The target was a bacterial nicotinamidase, with this sequence: MKALIIVDVQNDFLPGGSLAVEHGDEIIPLINRLQSDYGLIVATQDWHPVHHKSFAKEHPGKSVFEVIELNGLEQRLWPTHCVQGSSGAAFHEQLDMDRVEAVFRKGIDPEIDSYSGFFDNGRRKNTGLAGYLRDRNIEEVHVCGLAADYCVYFTAKDALSLGFKTAILTDATKAIDPAQFEKLARSFEEDSGRLI

The starting design was a minibinder of 78 residues: HNNLTPAERREREARMLIRLIGNAQRLLRGEDYDPDADLPDVTADEREAKQVNKQLSPAMLRQYVRMARNQLREQRAQ

A model of the two together, with the target as the first chain:
Amino acid sequence: MKALIIVDVQNDFLPGGSLAVEHGDEIIPLINRLQSDYGLIVATQDWHPVHHKSFAKEHPGKSVFEVIELNGLEQRLWPTHCVQGSSGAAFHEQLDMDRVEAVFRKGIDPEIDSYSGFFDNGRRKNTGLAGYLRDRNIEEVHVCGLAADYCVYFTAKDALSLGFKTAILTDATKAIDPAQFEKLARSFEEDSGRLI
Amino acid sequence: HNNLTPAERREREARMLIRLIGNAQRLLRGEDYDPDADLPDVTADEREAKQVNKQLSPAMLRQYVRMARNQLREQRAQ
């Protein structure tokens, strides 16, 4: 049985949002249509406290995209986004959530960012997603959503490392940096991941 | 920068962001001139951010401008 993981299709990652992915909204109709092909559908949700240390505003003198050291990890700084309970953190209104069985929130700890839907960036805590999939006897996962070169890629990479057969649905994701995603996608294939 | 008040720190950060946005927009136009390079309040962090921006693709520079404007807007709303 295969599962669909819908990564972070939230207002702040879409046109008009604080961390908008260019053309990101174009994936939503396809994601809605694809859902009937899967026995299990889950979503991940960036869910940051208002003072999350990944936000550039928390570091005087720093700007977005700068890389700092945060608690022993490299951290790229972002605009404030997906603040807990905000409209920016809400799933997009046109995303069909009726068939989504579970939501796995990430990035809750203010001290560490979480691109992957499975683990934080230091692999110090998990979200429970892997246990949920295994308890449901899932052997294969397909990953879509935003952004291709960040949360989607890292979610798919973690799924491979956990032993799932893993595919990225390339028509159902958009990158912040498309050239970077091309490199990451090649690496994903070299690790036995599939691009569909 | 010894003992800047919170308001003075916010003002300096806003000036830095305005200069970084302008720098990114000049880079998008193919210009490699920085009219702000010798201003007395330019920090090492600002200089490094400008160097990183020189290596960004046009797509990433457009993302940078949009995201830096959001950061500036947030700081002014405080």

The site consisted mostly of target loops, around Gly16 to Glu22, Gly61 to Val64, Pro79, Ile176 and Asp177, together with the strand residues Phe65, Glu66 and Arg76. The binder's third helix laid Met60, Gln63, Tyr64 and Met67 against target Phe65 and its largely hydrophobic surroundings, while the first and second helices met the target near Pro60, Gly61 and Lys62. All the structures and binding outcomes here were computed, and none was measured in an experiment. Each variant was made from the best design so far and compared with it.

We begin with N70H, which was predicted to strengthen binding greatly. In the binder's third helix, Asn70 had only grazed target Gly17 and Ser18. His70 rested against both and formed a hydrogen bond to the backbone of target Gly16. Glycines leave a loop's backbone accessible, and a flat ring with polar nitrogens probably suited that surface. The change was carried forward.

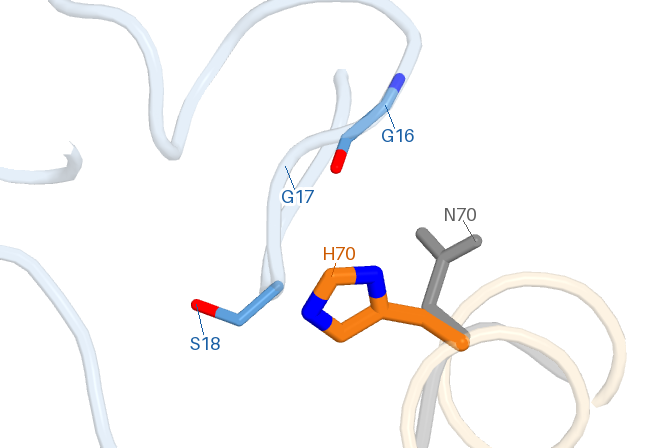
N70H is shown with the old binder laid onto the new pose, the old side chain in gray, the new one in orange, and target Gly16, Gly17 and Ser18 in blue. These views use one predicted model apiece and draw its polar contacts as dashes; only those that persist from model to model count as bonds in the text.

With M60L/Q63W/H70Y, predicted affinity decreased sharply. Binder Met60 had lain against target Phe65 and Ile176, while Gln63 had touched those residues and Leu19 and hydrogen-bonded to the target's Ala20 backbone. The variant could not be placed reliably on the target, so its new contacts were unknown. Crowding by tryptophan or loss of the His70 hydrogen bond may have contributed, but the changes could not be separated.

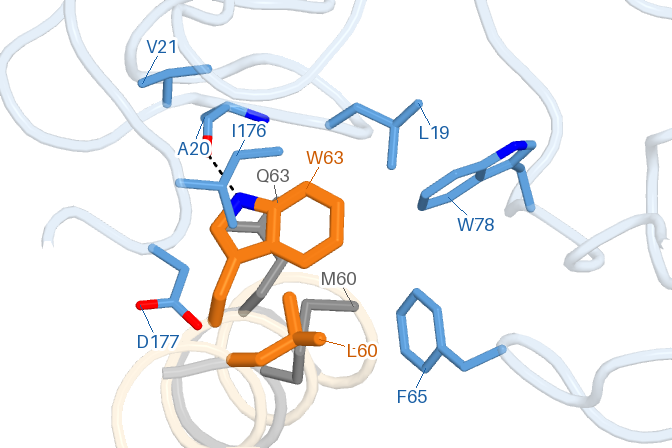
Q63W and M60L are shown with target residues including Leu19, Ala20, Phe65 and Ile176.

The variant D45Q/V52L/R66K was predicted to bind far more weakly. On the binder's second helix, Asp45 had brushed target Gly61, and Val52 had sat against target Ser63 and Glu66. On the third, Arg66 had formed a salt bridge with target Glu22. No dependable complex emerged. These changes look conservative, but leucine branches differently from valine, and lysine keeps arginine's charge without its reach or hydrogen-bonding geometry.

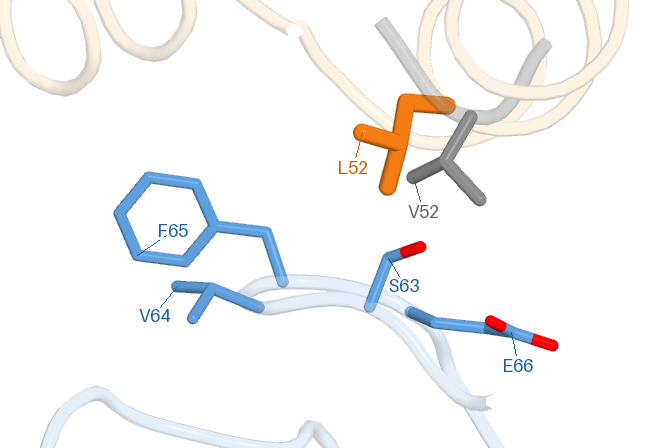
V52L appears beside target Ser63, Val64, Phe65 and Glu66.

A59Y, a single change in the third helix, was expected to reduce affinity greatly. The methyl group of binder Ala59 had rested on target Asp177. With tyrosine there, the binder's position became uncertain, and a reasonable inference is that this spot had too little room for an aromatic ring.

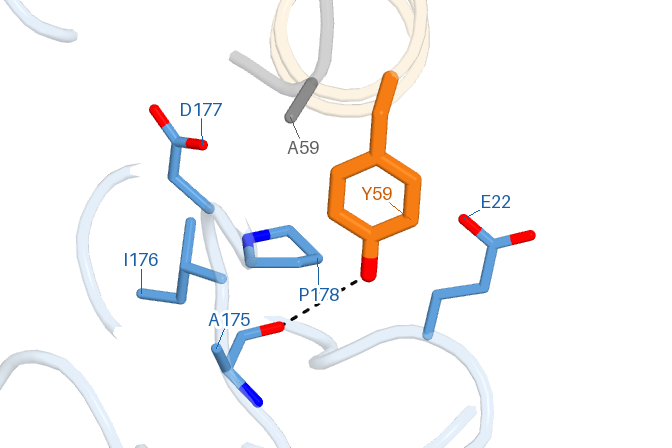
A59Y is drawn with target Glu22 and the stretch from Ala175 to Pro178.

Next came D45T/Q63I/Y64F, which was predicted to bind much worse. It replaced binder Asp45 at the fringe of the interface, removed the Gln63 amide that had bonded to target Ala20, and took the hydroxyl from Tyr64, which had leaned on target Phe65. Without a trustworthy structure for the variant, it remained unclear which mattered most.

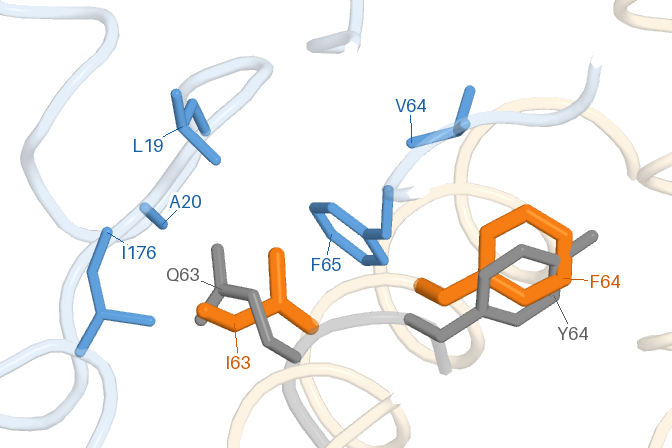
Q63I and Y64F are shown near target Leu19, Ala20, Val64, Phe65 and Ile176.

Q63I on its own was predicted to weaken binding. Binder Ile63 still touched target Leu19 and Phe65, but gave up the contact with Ile176 and the hydrogen bond to Ala20. Elsewhere, binder Met60 gained a contact with target Arg76, while His70 no longer lay against target Gly17 and Ser18. A side chain branched close to the backbone may have shifted how the helix sat, with effects two turns away.

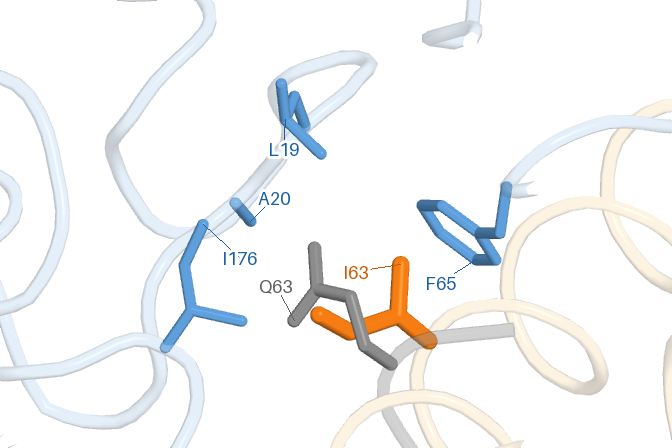
Q63I is shown with target Leu19, Ala20, Phe65 and Ile176.

For D45H/Q63E/R66N, the decrease in predicted affinity was large. No reliable arrangement of the two proteins was found, but the old contacts suggested a problem of charge. Binder Asn66 could not replace the salt bridge to target Glu22, and Glu63 would bring an acid near the target's hydrophobic Leu19, Phe65 and Ile176. The part played by binder His45 was unknown.

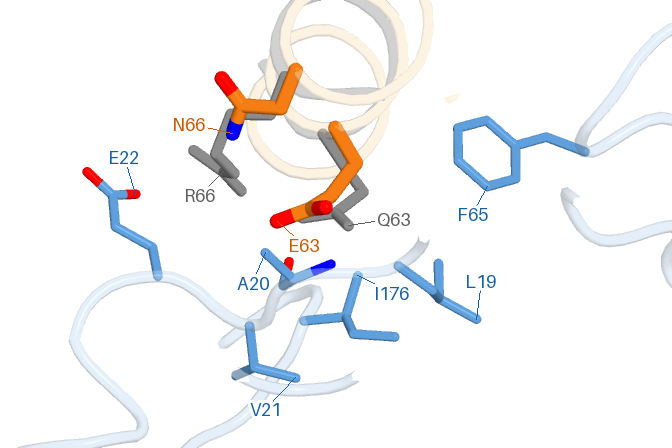
Q63E and R66N appear with target Leu19 to Glu22, Phe65 and Ile176.

E48I, in the second helix, was predicted to weaken binding greatly. Binder Glu48 had sat close to target Glu66, placing two negative charges together. Isoleucine removed one of them, yet the variant had no convincing placement on the target. Relieving repulsion was apparently not enough, perhaps because a branched hydrocarbon offered nothing to this polar surface.

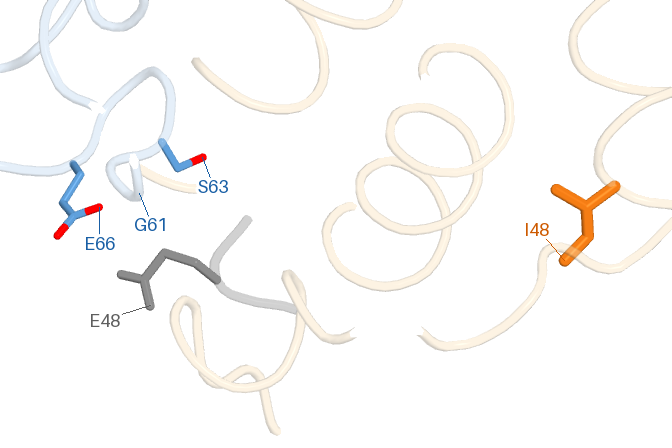
E48I is shown on the earlier design's pose, with target Gly61, Ser63 and Glu66.

Back in the third helix, Y64L was expected to reduce affinity by a wide margin. The ring of binder Tyr64 had lain against target Phe65, and with leucine the complex was too uncertain to interpret. Leucine is hydrophobic too, but it lacks the broad, flat face that may have suited an aromatic neighbor.

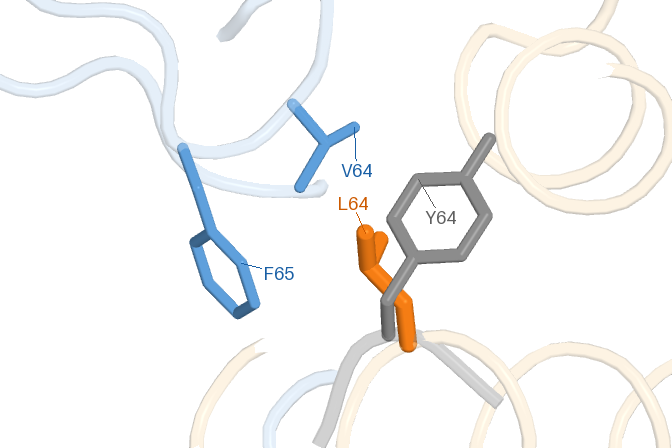
Y64L is drawn beside target Val64 and Phe65.

The variant E48H was predicted to bind far more tightly. Where the glutamate had faced a like charge, binder His48 hydrogen-bonded to target Glu66 and the Gly61 backbone, and settled against target Lys62 and Glu66. Set beside the isoleucine result, this suggested that the benefit lay in giving the target's acid a polar partner as well as removing the repulsion. His48 joined His70 in the best design so far.

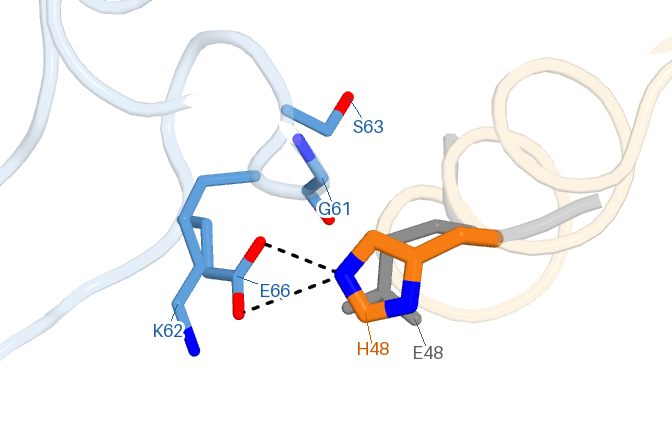
E48H is shown with target Gly61, Lys62, Ser63 and Glu66.

Y64L was then made with His48 in place, and predicted affinity decreased steeply. As before, removing the tyrosine that met target Phe65 left no dependable structure. The new contacts on the second helix apparently could not compensate.

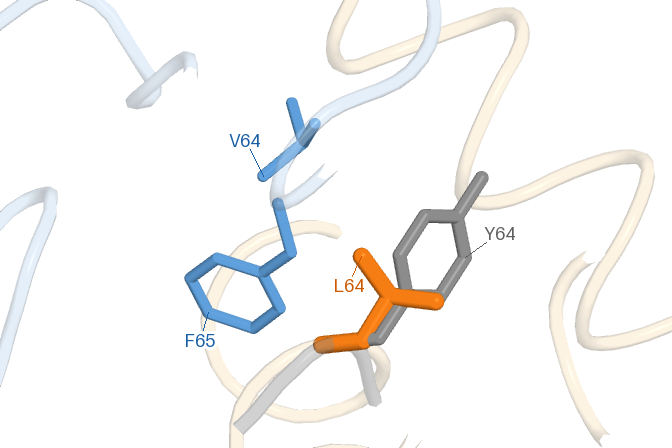
Y64L appears next to target Val64 and Phe65.

D41E/Q63A/A68V was predicted to bind much worse. Binder positions 41, in a loop, and 68, in the third helix, had no lasting contact with the target before or after. Ala63 only skimmed target Phe65 and Ile176, giving up glutamine's contacts with Leu19 and Ala20. Binder Gln25, Leu28 and Arg66 gained contacts, but His48 lost target Gly61 and Lys62, and Met67 lost target Val64. The binder seemed to have shifted, though no single change could be blamed.

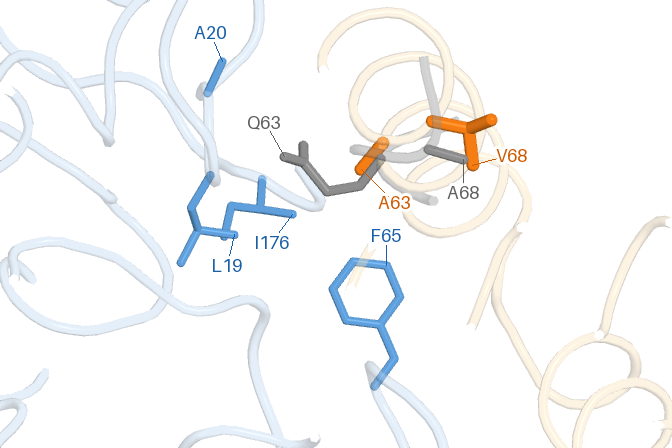
Q63A and A68V are shown with target Leu19, Ala20, Phe65 and Ile176.

Q75V left predicted affinity essentially unchanged. Near the end of the binder's third helix, neither glutamine nor valine touched the target consistently, which probably explains the indifference. The best design so far kept Gln75.

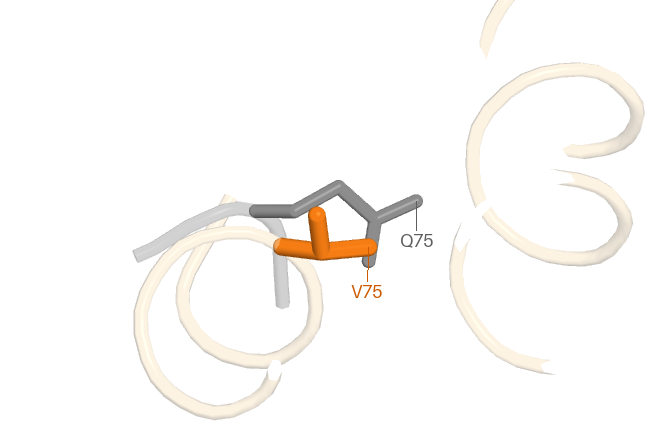
Q75V is shown with no target residue close enough to be drawn.

L56R/Q63M/Y64W was predicted to weaken binding greatly. Binder Leu56, in a loop, had rested on target Phe65. Arg56 kept that contact and hydrogen-bonded to the target's Val64 backbone, but brought a positive charge near target Arg76. Met63 preserved glutamine's packing without its hydrogen bond, and Trp64 reached target Val64 as well as Phe65. Meanwhile, binder His48 lost target Gly61 and Lys62, and Arg66 lost target Ala20. Repulsion and these losses may have outweighed the added contacts.

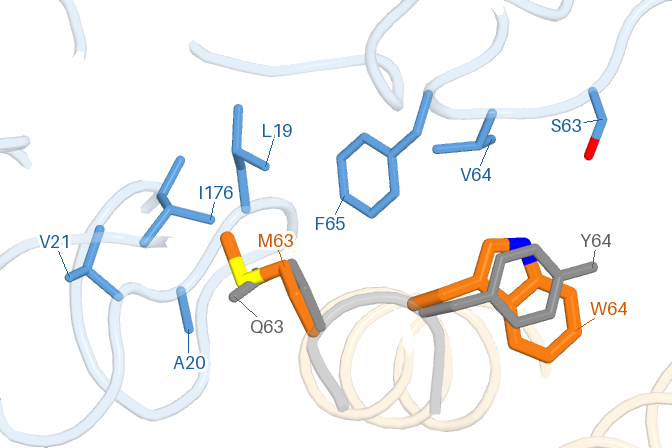
Q63M and Y64W appear with target residues including Leu19, Ala20, Val64, Phe65 and Ile176.

With A49I/V52L/Y64R, the design was predicted to bind far more weakly. Binder Ile49, like the alanine before it, only grazed target Ser63. Leu52 kept target Glu66 but lost Ser63, and Arg64 still lay against target Phe65. Binder Met67 gained a contact, while His48, Gln63 and Arg66 each lost one. Extra bulk on the second helix, or a charge replacing the aromatic ring, could have disturbed the fit.

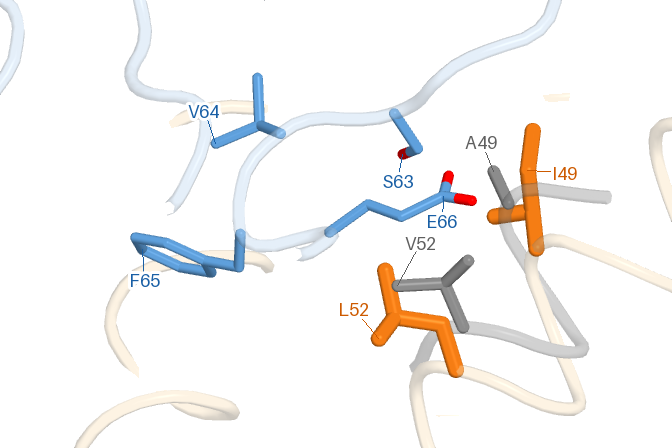
V52L and A49I are drawn with target Ser63, Val64, Phe65 and Glu66.

Q63A/M67V/Q75V was expected to enhance affinity. Binder Ala63 kept only the contact with target Phe65. Val67 touched target Leu19 and Pro79, where methionine had touched Val64 and Pro79, and Val75 stayed clear of the interface. Binder Met60 gained target Ile176, Tyr64 gained target Val64, and Arg66 traded packing against target Ala20 for a hydrogen bond to its backbone, although His48 lost target Gly61 and Lys62. Two smaller side chains may have let the helix settle closer. Since Q75V alone had made no clear difference, positions 63 and 67 were the likelier source, but Q63A had also appeared in a much poorer variant and could not be credited by itself. All three changes were carried forward.

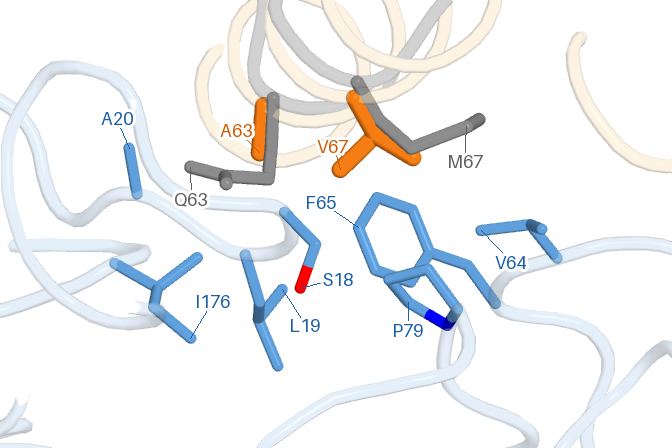
M67V and Q63A are shown with target residues including Leu19, Val64, Phe65, Pro79 and Ile176.

The best design overall carried E48H/Q63A/M67V/N70H/Q75V and was predicted to bind far more tightly than the start, with a confidently modelled interface. Its sequence was: HNNLTPAERREREARMLIRLIGNAQRLLRGEDYDPDADLPDVTADERHAKQVNKQLSPAMLRAYVRVARHQLREVRAQ

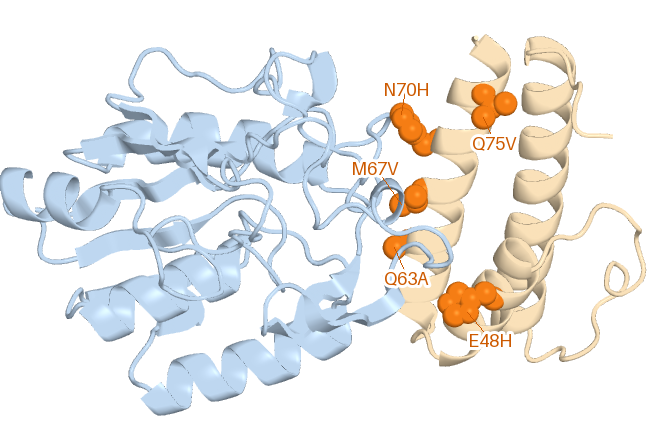
The whole final complex is shown with the target in pale blue, the binder in pale orange, and the side chains that differ from the start as orange spheres.

What, then, did this target want from a binder? The predictions favored a hydrophobic center around target Phe65, supplied by binder Leu56, Met60, Ala63 and the aromatic Tyr64, with a compact Val67 against target Leu19 and Pro79. Around it they favored well-matched polar partners. The clearest cases, each isolated by a single change, were histidine at 48, facing target Glu66, and histidine at 70, bonding to the backbone of target Gly16 and Gly17. The best design also paired Arg66 with target Glu22 and kept small side chains at 52 and 59.

The predictions disfavored an acid or isoleucine at binder position 48, a bulky ring at 59, isoleucine at 63 and leucine at 64. More tentatively, because these changes came only in combinations, they argued against enlarging Val52, replacing Arg66, or placing a positive charge near target Arg76.